Interviewer: The target is the UPF0149 protein YgfB from Gammaproteobacteria: MSAFFDRADALAGWVNHFLLGLGVTQPKLDKVTGETGEAIDDLRNIAQLGYDEDEDQEELEMSLEEIIEYVRVAALLCHDTFTHPQPTAPEVQKPTLH

The starting minibinder is: MTLEELLESDEEARRLYEAFREAAGGDEDKALFGFALFLAAFGREEAVEVVKRKIRERGVENAEEYERLLEEAVEDSRRFYKYILPP

All structures here, and all verdicts on binding, come from computation rather than experiment.

How does a binder mutant with F20I, A24N and K30E fare?

Designer: It is about level with the starting design by the score, so that design stays the parent. In binder helix 2, I20 keeps the contact with target T25 and N24 leans more fully against it. In helix 3, E30 largely gives up the lysine's contact with target V24. Gain and loss may cancel.

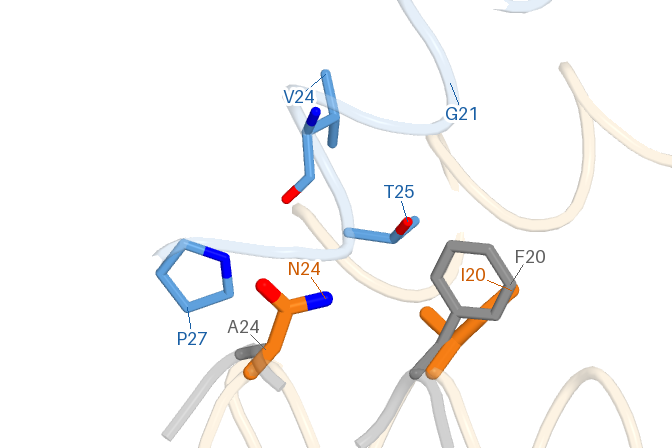
F20I and A24N are shown near target V24 and T25, with old side chains gray, new ones orange and target residues blue. In every panel, a dashed line is a polar contact in that particular model; the description keeps to bonds found in a majority of the models.

Interviewer: What about A19V, K30F and A41V?

Designer: That mutant is inferior by the score and has no reliable pose. Binder A41 sits against target W14 and F18, with a backbone hydrogen bond to W14. A branched valine may crowd that spot, though the other mutations could also be responsible.

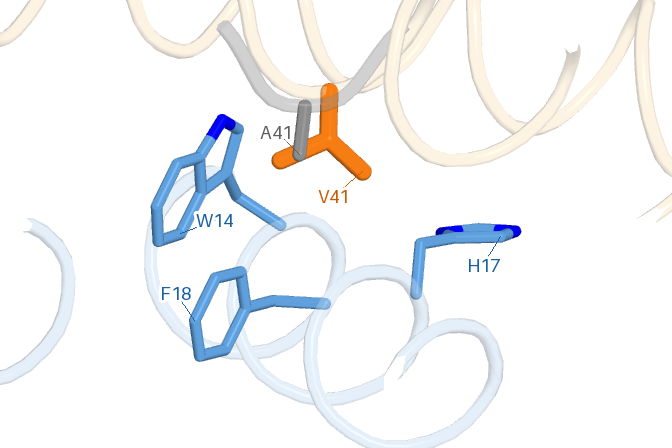
A41V is shown with target W14, H17 and F18.

Interviewer: And F33A, S77L and Y83D?

Designer: By the score, it is inferior. In binder helix 5, L77 reaches target W14, H17 and F18, where serine only grazes W14. But A33 nearly lets go of target V24, D83 loses the backbone hydrogen bond to target R7, and binder R79 loses its salt bridge to target D9.

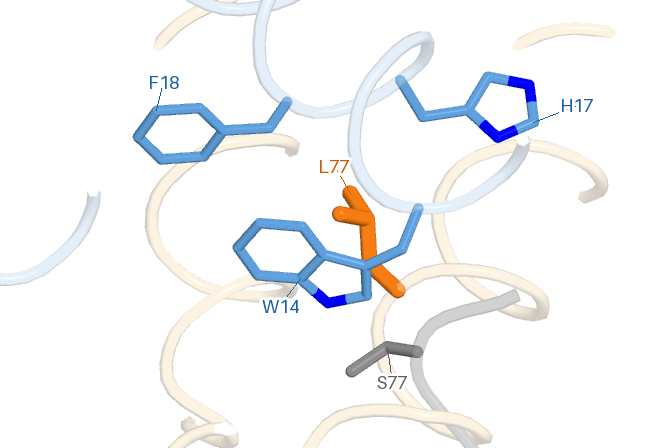
S77L appears beside target W14, H17 and F18.

Interviewer: What do R15W, F20L and K30W do?

Designer: They give an inferior score. L20 and W30 preserve contact with target T25 and V24, while W15 trades arginine's hydrogen bond to target H84 for contact with P85. The extra bulk may not make up for that polar link.

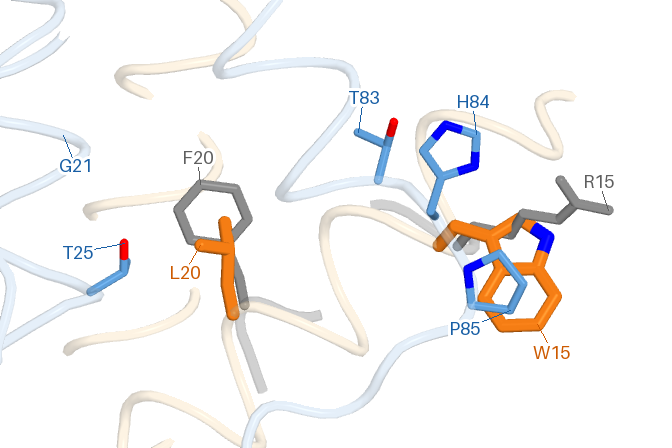
R15W and F20L are shown with target T25, H84 and P85.

Interviewer: How about R15Y, E72Q and D76P?

Designer: It is far inferior by the score, with no dependable pose. The mutations replace the hydrogen-bond partners of target H84 and H17, and proline, lacking a backbone NH, probably disturbs helix 5.

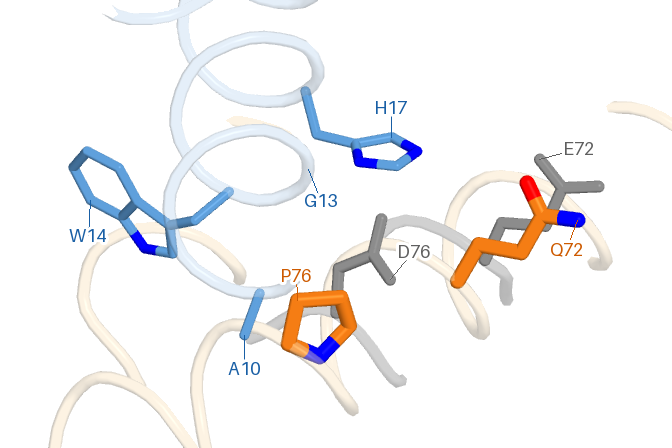
D76P and E72Q appear near target G13, W14 and H17.

Interviewer: And D76S, S77D and Y83L?

Designer: This mutant is superior by the score and becomes the parent. The small S76 gives up aspartate's hydrogen bond to target H17 but bonds to the target backbone at G13 and W14. D77 adds a hydrogen bond to W14 and lies against it. L83 keeps the backbone bond to target R7 and touches D6. A closer polar fit around W14 may explain the gain, but no mutation is isolated.

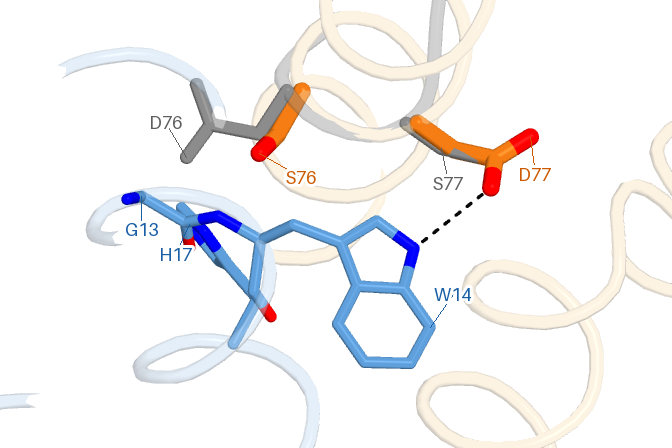
D76S and S77D are shown with target G13, W14 and H17.

Interviewer: From that parent, what do F20I, F42G and F80L give?

Designer: A far inferior score. Binder F42 rests against target F18, A75 and H79, and glycine leaves that patch uncovered while possibly loosening helix 3. I20 and L80 keep their partners, making F42G the likeliest cause.

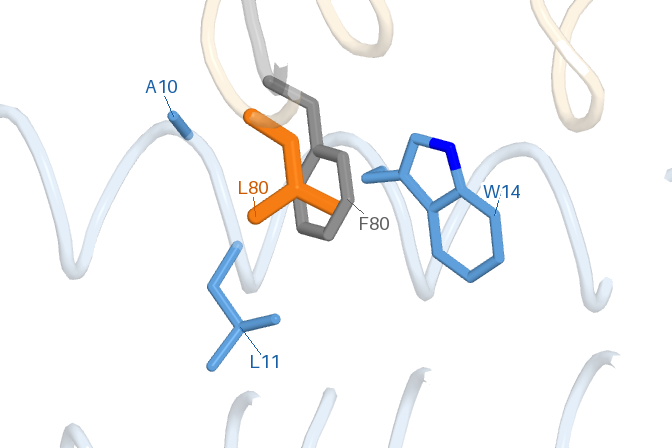
F80L appears beside target A10, L11 and W14.

Interviewer: What about F20L, Y81R and I84N?

Designer: The score is essentially unchanged, so the parent stays. L20 still meets target T25, and position 81 has no lasting contact either way. N84 exchanges isoleucine's nonpolar contacts with target A10, L11 and I68 for contact with R72. Binder F80 picks up I68, perhaps compensating.

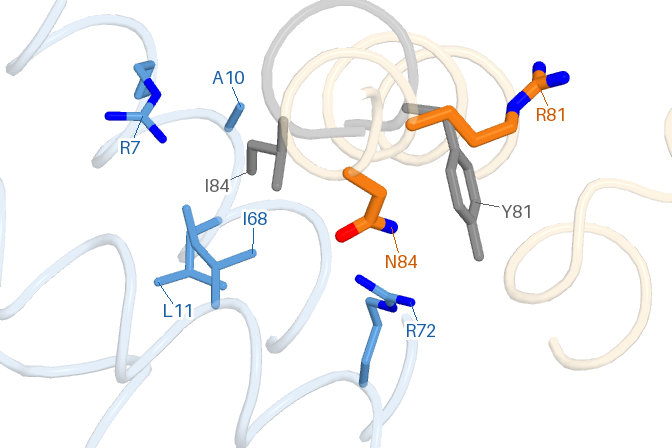
I84N and Y81R are shown with target A10, L11, I68 and R72.

Interviewer: And I84N with G25D and K82R?

Designer: It also roughly ties by the score and is not kept. Binder positions 25 and 82 stay off the interface. Here N84 hydrogen-bonds to target R7, including its backbone, but binder L83 loses its own bond to R7, which may offset that.

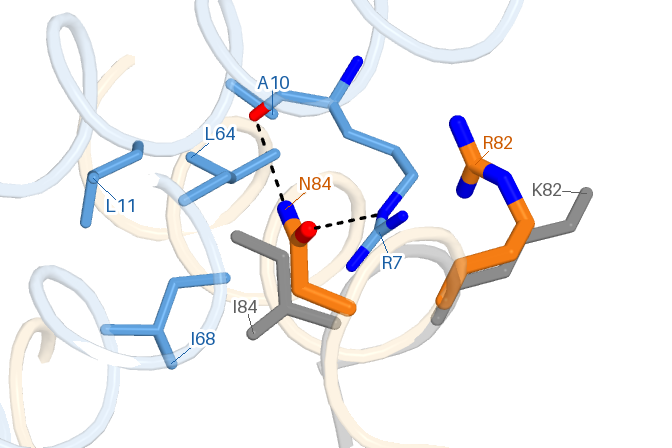
I84N and K82R appear with target R7, L11 and I68.

Interviewer: How do A23L, G34L and F42I fare?

Designer: They are far inferior by the score, and the binder cannot be placed reliably. In the parent, A23 touches target T25 and Q26, and G34 skims target G21, V24 and T25, so leucines may not fit. Isoleucine also removes the flat ring that meets target F18 and H79.

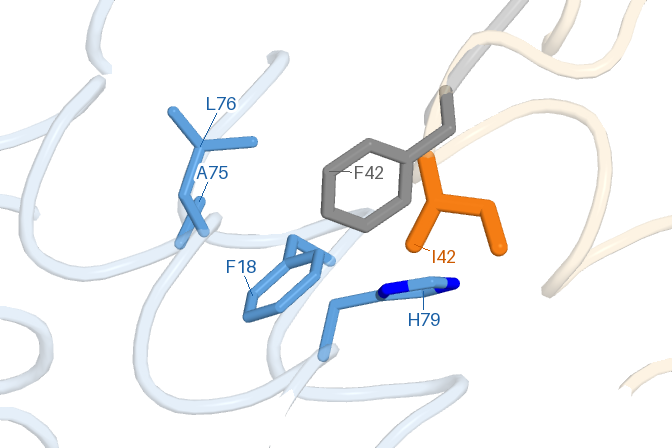
F42I is shown among target F18, A75 and H79.

Interviewer: What about L37Y, D77V and L83Y?

Designer: Again the score is far inferior and the pose uncertain. Binder L37 lies over target L20 and G21, where tyrosine may be too large, and a valine side chain cannot reproduce D77's hydrogen bond to target W14.

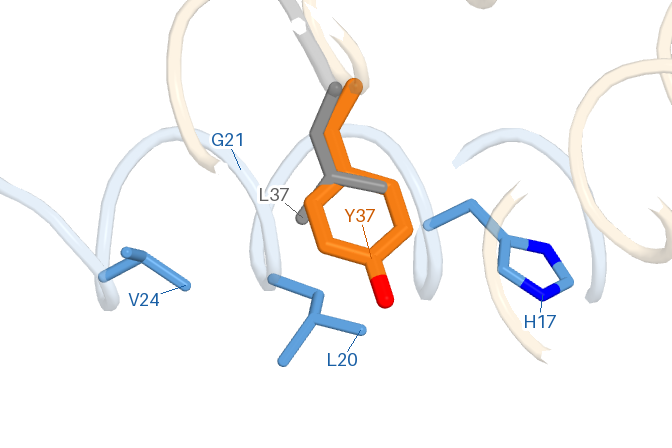
L37Y appears near target H17, L20, G21 and V24.

Interviewer: And L16W, D77Y and I84E?

Designer: The mutant is inferior by the score. W16 gains a hydrogen bond to target H79 and E84 a salt bridge to target R7. However, Y77 loses the bond to target W14, and position 84 leaves target A10 and L11. The new polar links apparently do not cover the costs.

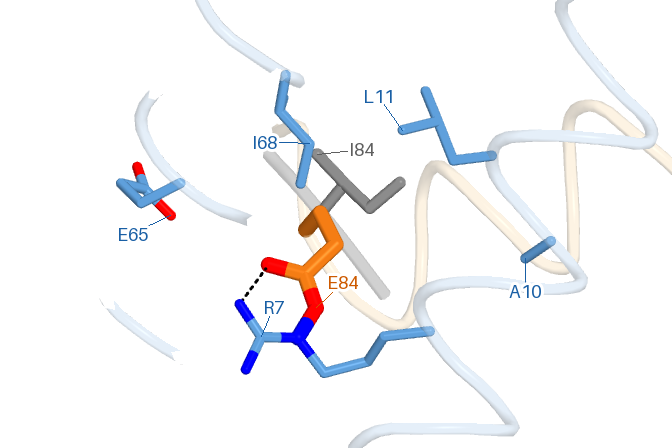
I84E is shown with target R7, E65 and I68.

Interviewer: What happens with A31L, F38Y and R79H?

Designer: It scores as inferior, and the pose shifts. Y38 keeps target F18 and L22 and hydrogen-bonds to H79, but loses F82. At binder position 79, the shorter, mostly neutral histidine abandons arginine's links to target D6, D9 and A10, plausibly a costly loss at an acidic patch.

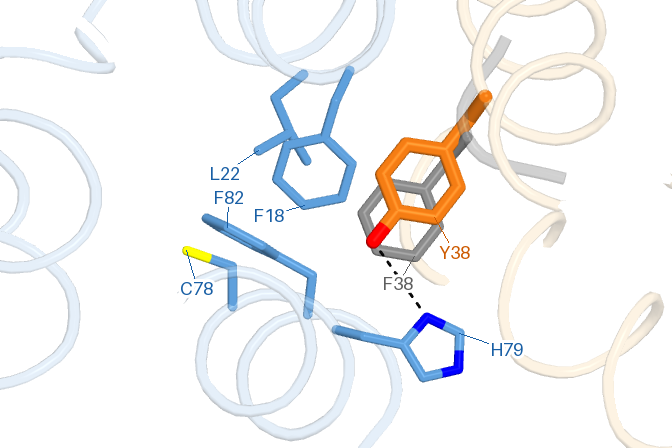
F38Y appears among target F18, L22, H79 and F82.

Interviewer: How about A24V, D77E and I84N?

Designer: By the score it is superior, and it becomes the parent. Binder V24 offers target T25 more nonpolar surface than alanine, and E77 lies against target W14 without the hydrogen bond. N84 hydrogen-bonds to target R7 and keeps contact with I68, while binder F80 gains target A10 and I68. Earlier I84N mutants only tie, so position 24 or 77 probably contributes.

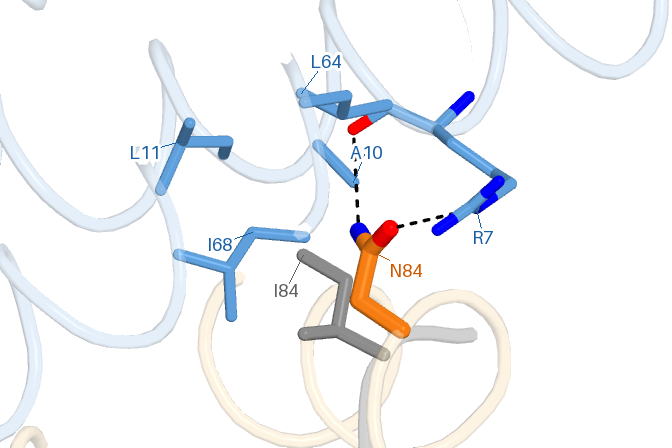
I84N is shown with target R7, A10, L11 and I68.

Interviewer: From there, what do V24A, E77D and K82R do?

Designer: They make the score far inferior. A24 still touches target T25 and D77 regains the bond to target W14, while position 82 stays off the interface. Elsewhere, binder R79 loses its salt bridge to target D6, and binder F38 leaves target G21. The contacts do not fully explain so large a drop.

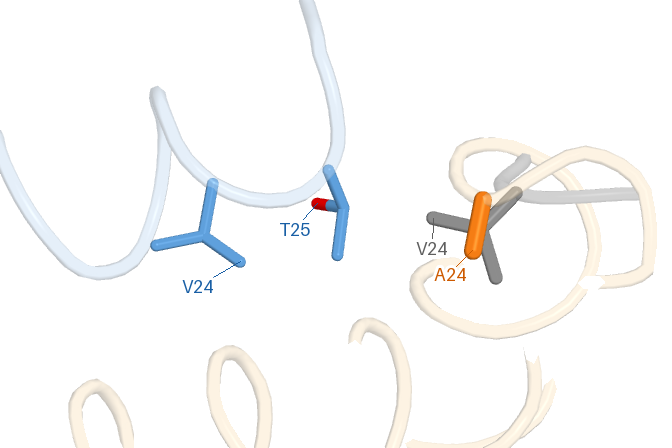
The binder's V24A appears beside the target's V24 and T25.

Interviewer: And F20L, E77D and Y81R?

Designer: That is inferior by the score. L20 retains target T25, and R81 makes no lasting contact. D77 again bonds to target W14 as the salt bridge to target D6 disappears. Since F20L and Y81R appear in an earlier tie, I suspect this parent prefers the longer glutamate.

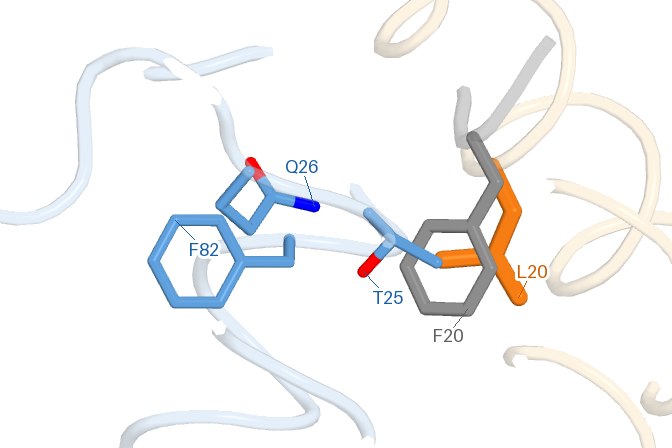
F20L is shown near target T25, Q26 and F82.

Interviewer: What about L37K, R79G and L83M?

Designer: The result is far inferior by the score, with no trustworthy pose. Lysine brings a charge to the nonpolar patch at target L20 and G21, and glycine removes the side chain that pairs with target D6 and D9. Either could be damaging.

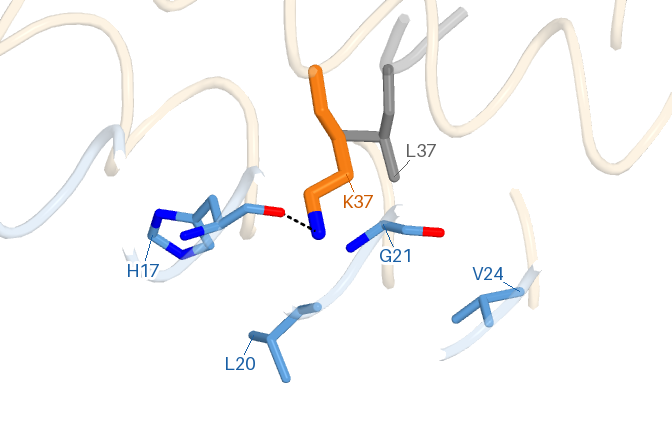
L37K appears with target H17, L20, G21 and V24.

Interviewer: How do V24A, F33Y and N84I fare?

Designer: They score as far inferior. A24 and Y33 keep their partners, target T25 and V24, but I84 loses the hydrogen bonds to target R7 and only brushes I68 and R72. That suggests asparagine matters here, although both mutants carrying V24A fall steeply.

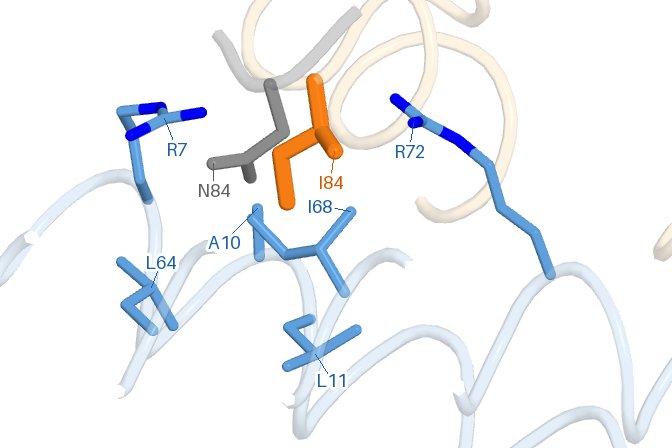
N84I is shown with target R7, I68 and R72.

Interviewer: And R15I, L16I and L83I?

Designer: This one is far inferior by the score too. I15 loses the hydrogen bond to target H84, I16 keeps target T83, and I83 holds target R7 but not D6. Binder F38 also leaves target F18 and G21, so the beta-branched side chains may alter how the helices sit.

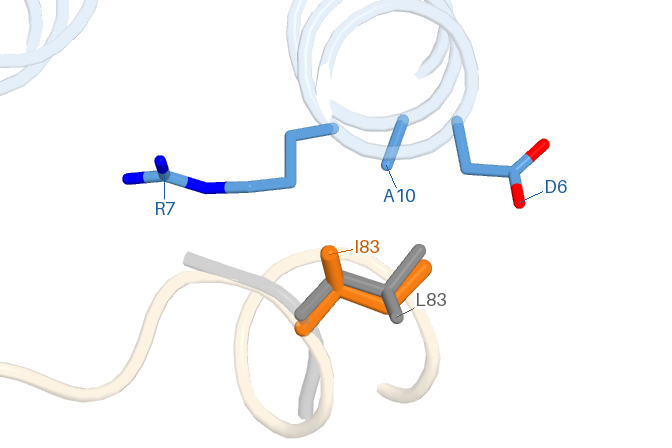
L83I appears beside target D6, R7 and A10.

Interviewer: Which design comes out best overall?

Designer: The one carrying A24V, D76S, S77E, Y83L and I84N. It is far superior to the start by the score, and its interface is predicted with confidence. Its sequence is: MTLEELLESDEEARRLYEAFREAVGGDEDKALFGFALFLAAFGREEAVEVVKRKIRERGVENAEEYERLLEEAVESERRFYKLNLPP

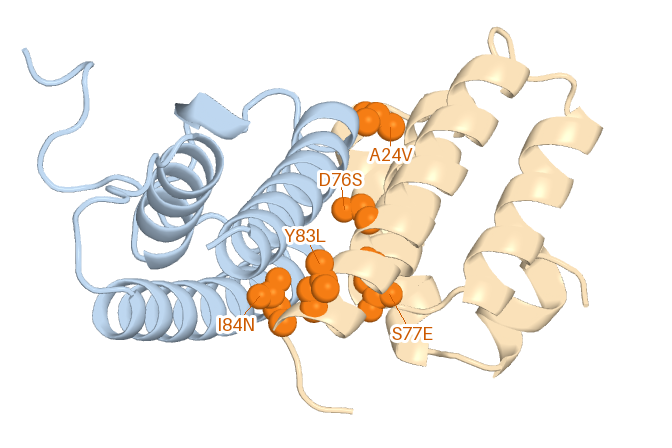
The whole final complex shows the target in pale blue and the binder in pale orange, with side chains that differ from the start as orange spheres.

Interviewer: What does this target want from a binder?

Designer: The predictions favor a nonpolar center on helix 3: leucine at 37 over target L20 and G21, a small alanine at 41 against target W14, and phenylalanines at 38 and 42 against target F18 and H79. On helix 2, they favor valine at 24 beside target T25 and arginine at 15 for target H84.

Along helix 5, they favor serine at 76 for the target backbone at G13 and W14, glutamate at 77 against W14, and arginine at 79 for the acidic target D6 and D9. Binder F80 covers target A10, L11, W14 and I68, while leucine at 83 and asparagine at 84 meet target R7.

Because the mutations come in groups, each preference is an inference. With that caution, the predictions argue against proline or glycine at helical contact positions, bulk at 23, 34 or 41, a charge or large ring at 37, and losing the ring at 42 or the arginines at 15 and 79.